# Side chains and strand pairing in a CsgB minibinder

The surface of curlin subunit CsgB covered by this 66-residue minibinder lies near the target's C-terminus. Its beta strands offer backbone edges for hydrogen bonding, with hydrophobic side chains alongside and more polar loops in between.

The target sequence: MKYQAFKYSNAVALLGVVLSFSAFSSDLARNELSRVSELSDDFNNAAKVELINAYDSSAKINQTHLFGSGNKALVRQSGYNNNANIDQIGGGNLSYIEQNGNDNYAAIYQAGWNNEGAIIQNGNQNRAVLSQAGIGLSETINQDGDGNVAYVIDKPNVNYSGFNINQSGNEQILIVNGMNKQITVH

The starting binder: MTLNADDGPTEIDLTAEQFDELSAEVLARVDENPGDDNLVLKRRADGTATVLLTPDLDEAKAFKAQ

Predicted starting complex, target first:
Amino acid sequence: MKYQAFKYSNAVALLGVVLSFSAFSSDLARNELSRVSELSDDFNNAAKVELINAYDSSAKINQTHLFGSGNKALVRQSGYNNNANIDQIGGGNLSYIEQNGNDNYAAIYQAGWNNEGAIIQNGNQNRAVLSQAGIGLSETINQDGDGNVAYVIDKPNVNYSGFNINQSGNEQILIVNGMNKQITVH
Amino acid sequence: MTLNADDGPTEIDLTAEQFDELSAEVLARVDENPGDDNLVLKRRADGTATVLLTPDLDEAKAFKAQ
Repeated sequence: MKYQAFKYSNAVALLGVVLSFSAFSSDLARNELSRVSELSDDFNNAAKVELINAYDSSAKINQTHLFGSGNKALVRQSGYNNNANIDQIGGGNLSYIEQNGNDNYAAIYQAGWNNEGAIIQNGNQNRAVLSQAGIGLSETINQDGDGNVAYVIDKPNVNYSGFNINQSGNEQILIVNGMNKQITVH
Repeated sequence: MTLNADDGPTEIDLTAEQFDELSAEVLARVDENPGDDNLVLKRRADGTATVLLTPDLDEAKAFKAQ
């Protein structure tokens, strides 16, 4: 099942989700994953895009259900020129993207079963890509400030991961799980 | 520059140019067949950069947290 990307200008989002905070969690993205699991659908995919004063922004959610529980995805955007992409293939996968600010890019790719991924961007010109290929992988990316770049890539053949990234401005990280033993830079 | 996990964990300080080159090479190769190692490549707000290549996932997570 596919949902098309769309843009809104002067949109008023109906926020039906009550946010709760973990008292000692610095991983805001992980807290939101528990709320994505509450999207009401036992065996079908579920997706929601919530816009809160979002302008010139794009959100795409593509869900291919193979078997098992449905895939669930939630995107929240506020501010200008934010781009969110979620692509889920398999079953029981959970994805959350939240973008607050301007010119942010976030993508979550999940291939497999029961993977959890979340990205929260608070600031401007942040880029995050999370790619999960497997079963039961769980990762988060929290970017505060501007100009952060994060790539977390779990290649097939990885038994588990669990990276939770926190960046506070002008920081870059690239994580590849399942990398070949030798890398040559020319 | 060649990184090889078979020689033990490889943690190397990088120049800005080396960071740019290594990050581009790693991203260009993510579609290759999987291996058994974990790569963590960081550039900090002060401009310093490091890379770690290790088969030990707990080591990779500890390095990421630095």

All structures and outcomes here are computed predictions, with no experimental measurement behind them. Each candidate makes one edit to the reference, meaning the best design so far.

At the start, the binder's central strand, Asp37 to Arg43, pairs with the target backbone from Gln172 to Met179. Its N-terminal strand runs beside target Ile183 and Val185. Its first helix covers target Tyr151 and Leu174, and its second rests on target Phe163.

## The central strand and the first helix

The first candidate changes binder Asp37 to Pro. The aspartate begins the central strand, making backbone hydrogen bonds to target Gly178 and Met179 and leaning against Lys181. If this edit is tested, it should come out behind the reference.

Proline keeps those bonds and touches target Met179, Asn180 and Lys181, so the contacts don't explain the setback. Its rigid ring may strain the entry to the strand.

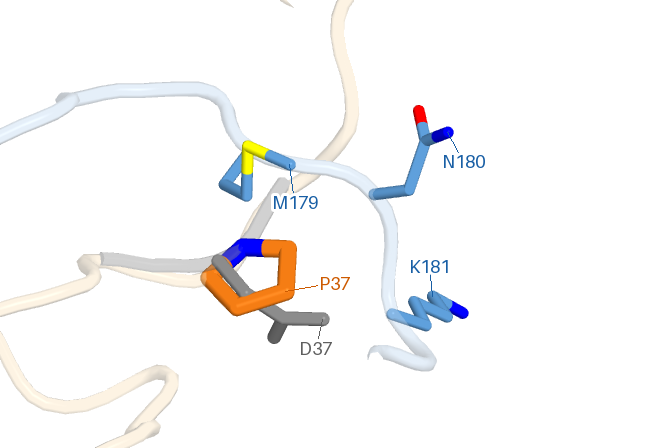
Binder Asp37 to Pro beside target Met179, Asn180 and Lys181, with the old side chain in gray, the new one in orange and target residues in blue. Throughout, dashed lines are the polar contacts of just the one model drawn; the discussion ignores those that don't recur across predictions.

In the binder's first helix, Leu22 to Phe enlarges a side chain that rests on target Val185. In silico, this should leave affinity about the same, and the reference stands.

The ring reaches target Ile183 as well as Val185, while binder Leu53 loses touch with target Met179. The gain and the loss may cancel.

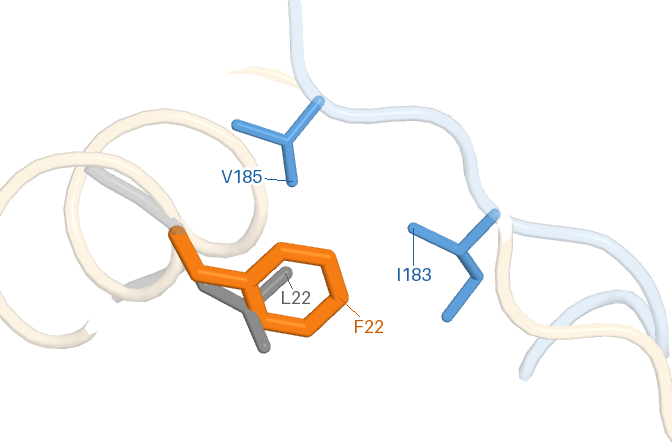
Binder Leu22 to Phe, with target Ile183 and Val185.

Back on the central strand, Asn38 to Thr replaces a residue that only grazes target Val176, Asn177 and Gly178. The edit is predicted to make the binder more potent at binding the target, and this candidate becomes the reference.

Threonine meets target Phe163 and hydrogen-bonds to Asn177, although some contacts elsewhere lapse, including the salt bridge from binder Asp6 to target Lys181. Threonine branches at its beta carbon, a shape that suits strands, so it may also steady the pairing.

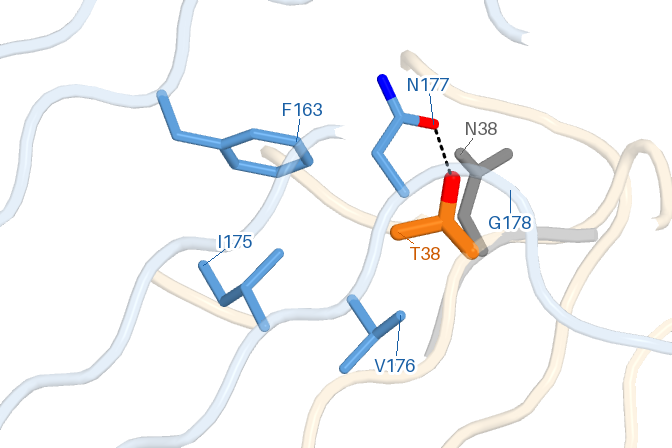
Binder Asn38 to Thr, with target Phe163, Ile175, Val176, Asn177 and Gly178.

Let's talk about Gln18 to Tyr, in the binder's first helix, where the glutamine has no lasting contact with the target. The edit is predicted to hurt binding badly and is dropped.

Tyrosine finds no steady partner either, and the small shifts elsewhere don't explain so large a loss. One possibility is that the ring disturbs the binder's own fold.

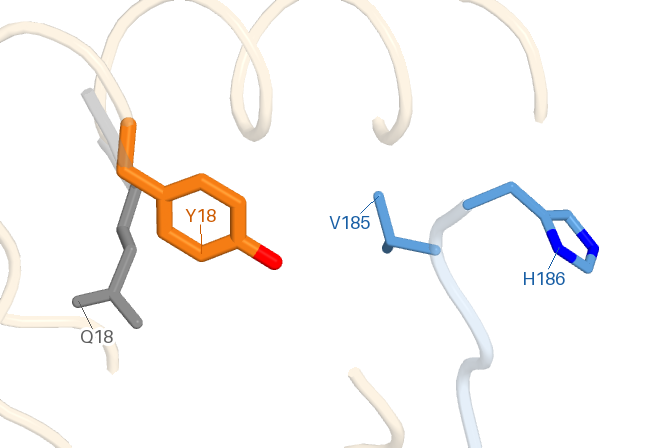
Binder Gln18 to Tyr, with target Val185 and His186.

Leu41 to Tyr edits a central-strand residue that holds target Leu174 through both backbone bonding and side-chain contact. The predicted effect on binding is strongly unfavorable, so leucine stays.

Tyrosine keeps both interactions, but its surroundings rearrange. Binder Phe19 and Ser23 gain contact with target Tyr151, while binder Leu27 leaves target Leu174 and binder Val40 leaves target Ile173. The large, polar-tipped ring probably crowds a space suited to leucine.

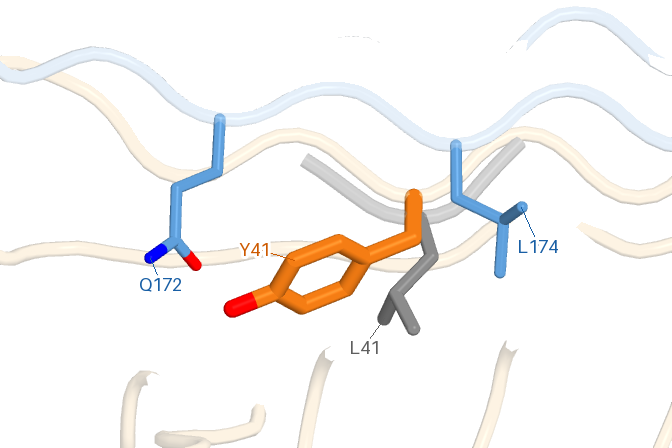
Binder Leu41 to Tyr, with target Gln172 and Leu174.

Binder Thr38 to Val swaps a hydroxyl for a methyl on the residue that touches target Phe163 and hydrogen-bonds to Asn177. In the model, this variant seems to bind about as strongly as the reference, which keeps its threonine.

Valine lies against target Asn177 without the hydrogen bond or the Phe163 contact. That suggests the branched shape shared by threonine and valine matters more than either interaction.

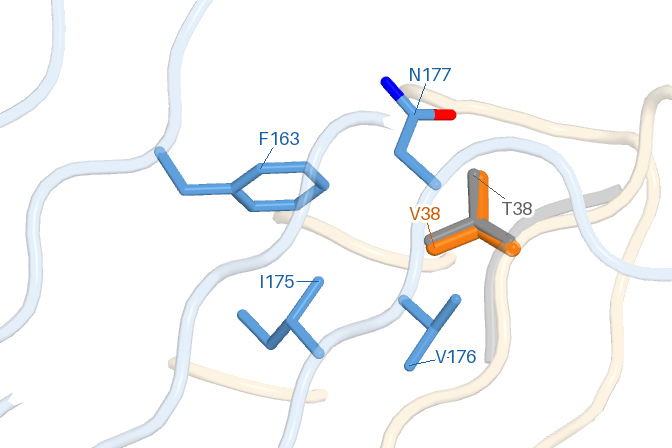
Binder Thr38 to Val, with target Phe163, Ile175, Val176 and Asn177.

## Around the target's turn and terminal strand

On the binder's N-terminal strand, Asn4 to Tyr alters a residue lying against target Gln182. If tested, it should come out level with the reference, so it is not carried forward.

Tyrosine touches the same glutamine, with a few contacts shifting elsewhere. This polar neighbor apparently offers an aromatic ring little extra to bury.

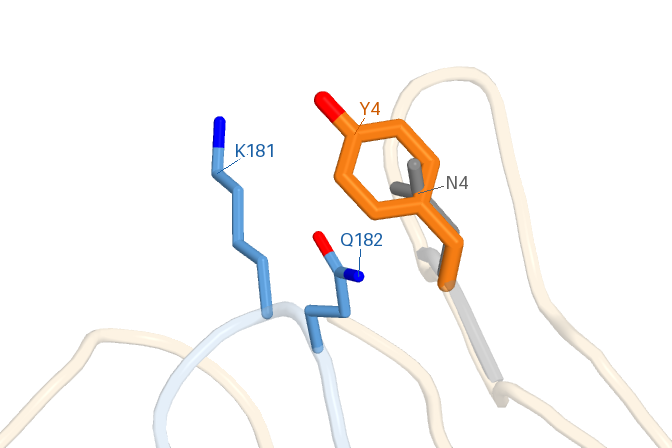
Binder Asn4 to Tyr, with target Lys181 and Gln182.

Next is binder Leu39 to Ile. The leucine pairs with the backbone of target Val176 and nestles against Met179 and Ile183. Computed affinity is essentially unaltered, and the reference stays.

Isoleucine preserves the pairing and the Met179 contact, but its side chain trades target Ile183 for Val176. Either isomer seems able to cover this hydrophobic patch.

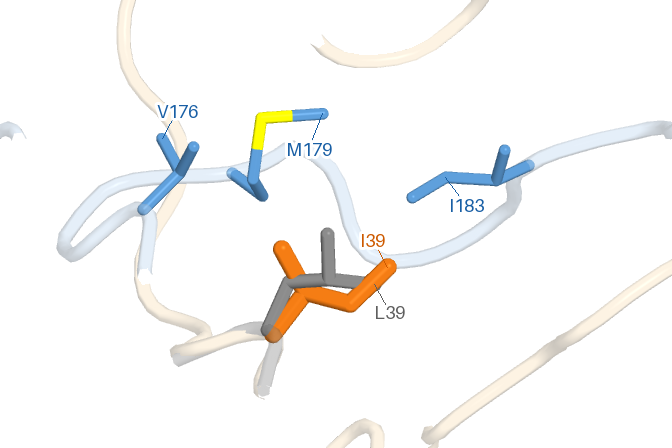
Binder Leu39 to Ile, with target Val176, Met179 and Ile183.

Asp37 to Ala returns to the start of the central strand. In the current reference, the aspartate pairs with target Gly178 and Met179, touches Lys181 and hydrogen-bonds to that lysine's backbone. The edit is expected to render the binder more potent, and it joins Thr38 in a new reference.

Alanine retains the pairing and the Lys181 contact but gives up the extra bond, while binder Asp6 gains a hydrogen bond to target Gln182. A small neutral residue may be easier to bury here than a charged one, without constraining the backbone as proline does.

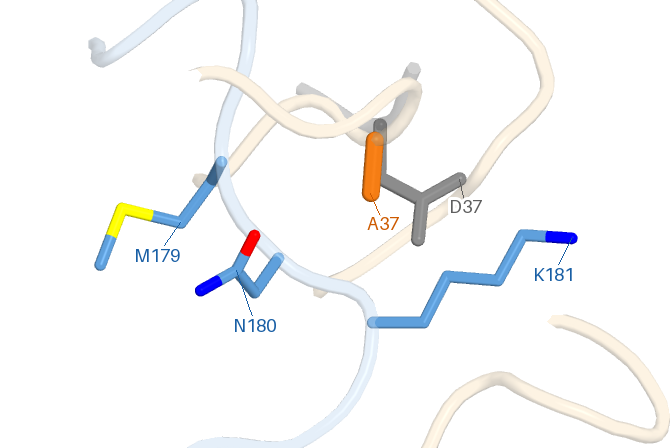
Binder Asp37 to Ala, with target Met179, Asn180 and Lys181.

Consider Gly35 to Lys, in the binder loop leading into that strand, where glycine makes a backbone hydrogen bond with target Gly178. Predicted binding suffers greatly, and glycine stays.

Lysine keeps the bond and reaches target Met179 and Asn180. However, backbone bonds from binder Val30 to target Lys155 and from binder Asp36 to target Met179 disappear. Glycine can adopt angles that other residues resist, and the loop may depend on that freedom.

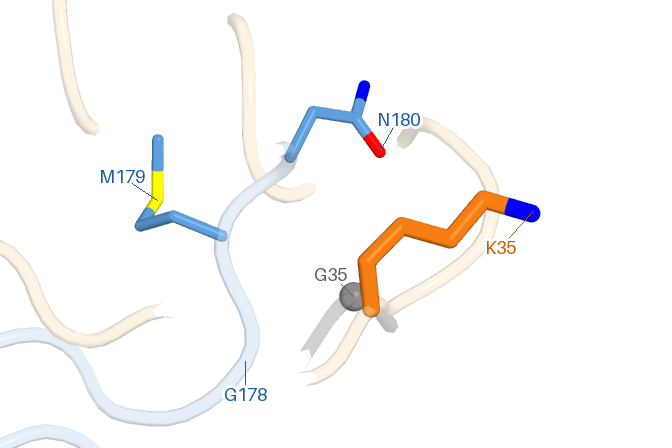
Binder Gly35 to Lys, with target Gly178, Met179 and Asn180.

Met1 to Glu puts an acidic side chain on the binder's first residue, whose backbone pairs with target Val185. The computed verdict is no appreciable effect, leaving the reference unchanged.

Glutamate pairs in the same way, and binder Asp6 switches from target Gln182 to a salt bridge with Lys181. Position 1 likely tolerates the swap because it works through its backbone.

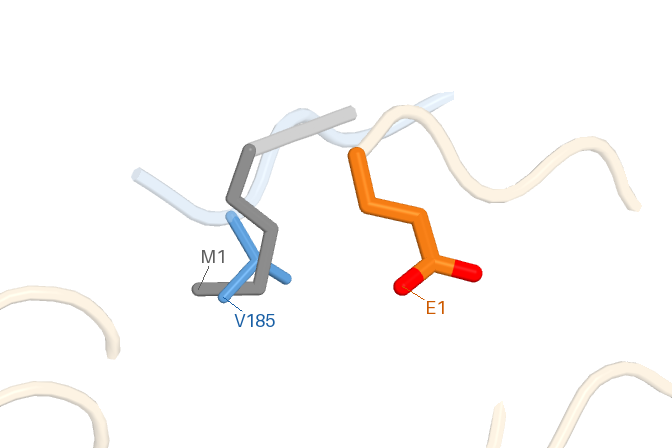
Binder Met1 to Glu beside target Val185, with the old binder laid onto the new pose.

## The hydrophobic faces around target Ile173 and Leu174

In the binder's second helix, Lys64 to Val shortens a side chain that stretches across target Phe163, Ile165, Ile173 and Ile175 and hydrogen-bonds to the backbone of Asn164. This variant seems, in the prediction, to bind more strongly than the reference, and takes its place.

Valine keeps target Phe163, Ile173 and Ile175 while letting go of Ile165 and Asn164. Elsewhere, binder Glu25 gains a bond to the backbone of target His186. A compact nonpolar group plausibly suits this oily patch better than a flexible, charged one, even with less reach.

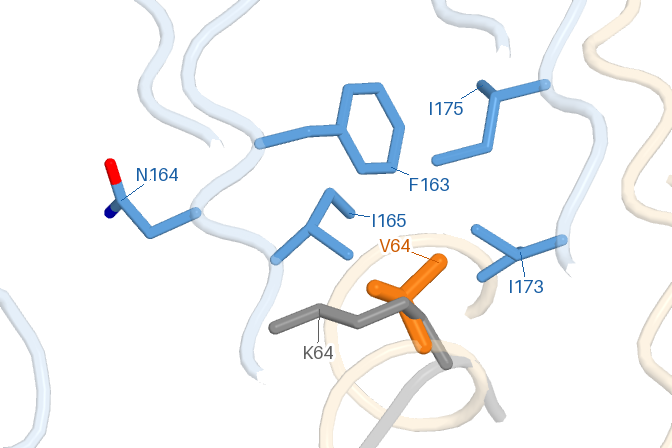
Binder Lys64 to Val, with target Phe163, Asn164, Ile165, Ile173 and Ile175.

Binder Leu41 to Ile revisits the residue that pairs with and presses against target Leu174. Put to the test, it is expected to finish level with the reference, so leucine remains.

Isoleucine holds Leu174 in both ways, and binder Arg43 adds contact with target Gln172. Taken with the tyrosine result, this suggests that aliphatic character and size matter more here than where the chain branches.

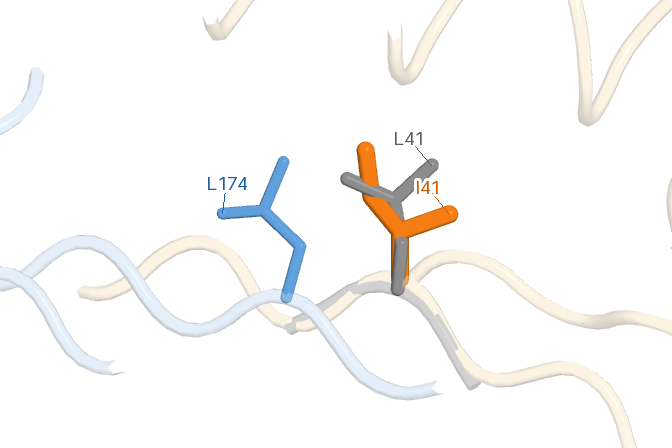
Binder Leu41 to Ile, with target Leu174.

Next door, binder Val40 to Ser changes a side chain seated on target Ile173 and Ile175. In silico, the edit should lower affinity, and it is set aside.

Serine only brushes target Leu174 and Ile175, and the binder loop loses backbone bonds to target Asn157 and Asn180. A small polar group probably leaves the isoleucines poorly covered and supports the strand less well.

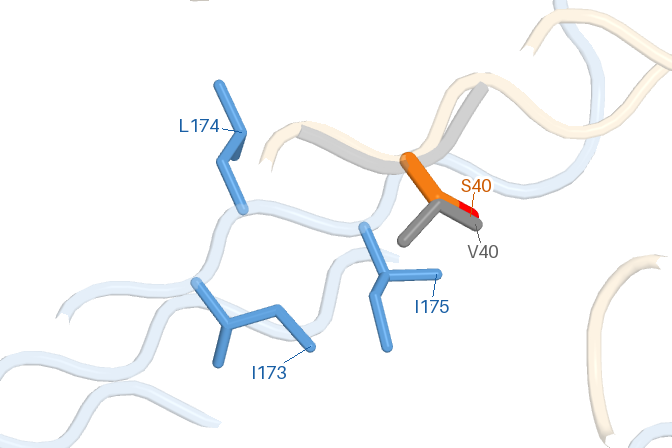
Binder Val40 to Ser, with target Ile173, Leu174 and Ile175.

## The loop beside target Lys155

Binder Pro34 to Thr edits a loop residue that skims target Lys155, Asn157 and the stretch from Gly178 to Asn180. The modelled binder is about equally potent, and the reference holds.

Threonine hydrogen-bonds to target Lys155 and sits against both it and Asn157. These gains may be offset by the loss of proline's rigidity.

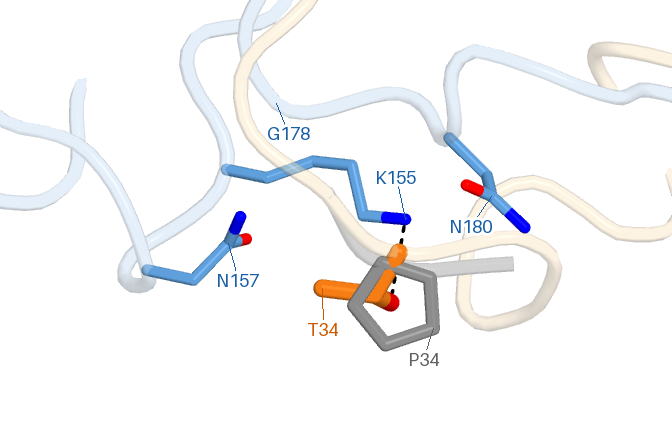
Binder Pro34 to Thr, with target Lys155, Asn157, Gly178 and Asn180.

## The interface as a whole

The best design in the series carries Asp37 to Ala, Asn38 to Thr and Lys64 to Val. It ranks far above the start, and its interface is predicted with confidence.

Its sequence: MTLNADDGPTEIDLTAEQFDELSAEVLARVDENPGDATLVLKRRADGTATVLLTPDLDEAKAFVAQ

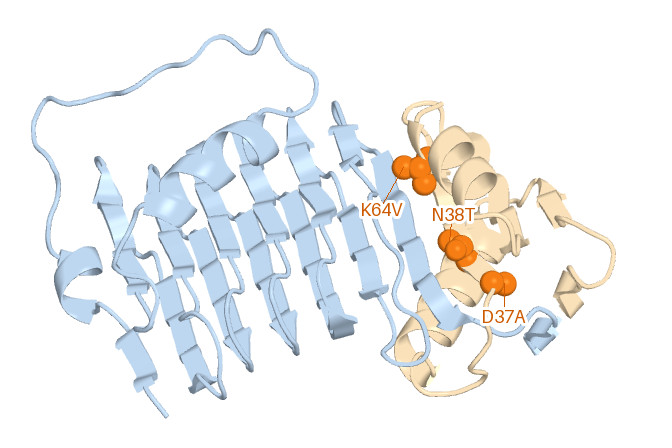
The whole final complex, with the target in pale blue, the binder in pale orange and side chains that differ from the start as orange spheres.

The predictions favor a binder built on backbone pairing. Binder positions 37, 39, 41 and 43 follow the target from Met179 to Gln172, while positions 1, 3 and 5 hold target Val185, Ile183 and Lys181. The helices add hydrophobic cover, with binder Val26 and Leu27 over target Leu174 and binder Leu57 and Ala60 over target Phe163.

On that frame, the favored binder side chains are small and neutral at 37, beta-branched at 38, leucine or isoleucine at 39 and 41, and compact and nonpolar at 40 and 64, facing target Ile173 and Ile175. Glycine is preferred at 35.

The predictions argue against proline at 37, lysine at 35, serine at 40 and tyrosine at 18 or 41. Extra contacts alone are a poor guide on this surface, which appears to reward side chains that fit its hydrophobic patches while leaving the backbone free to pair.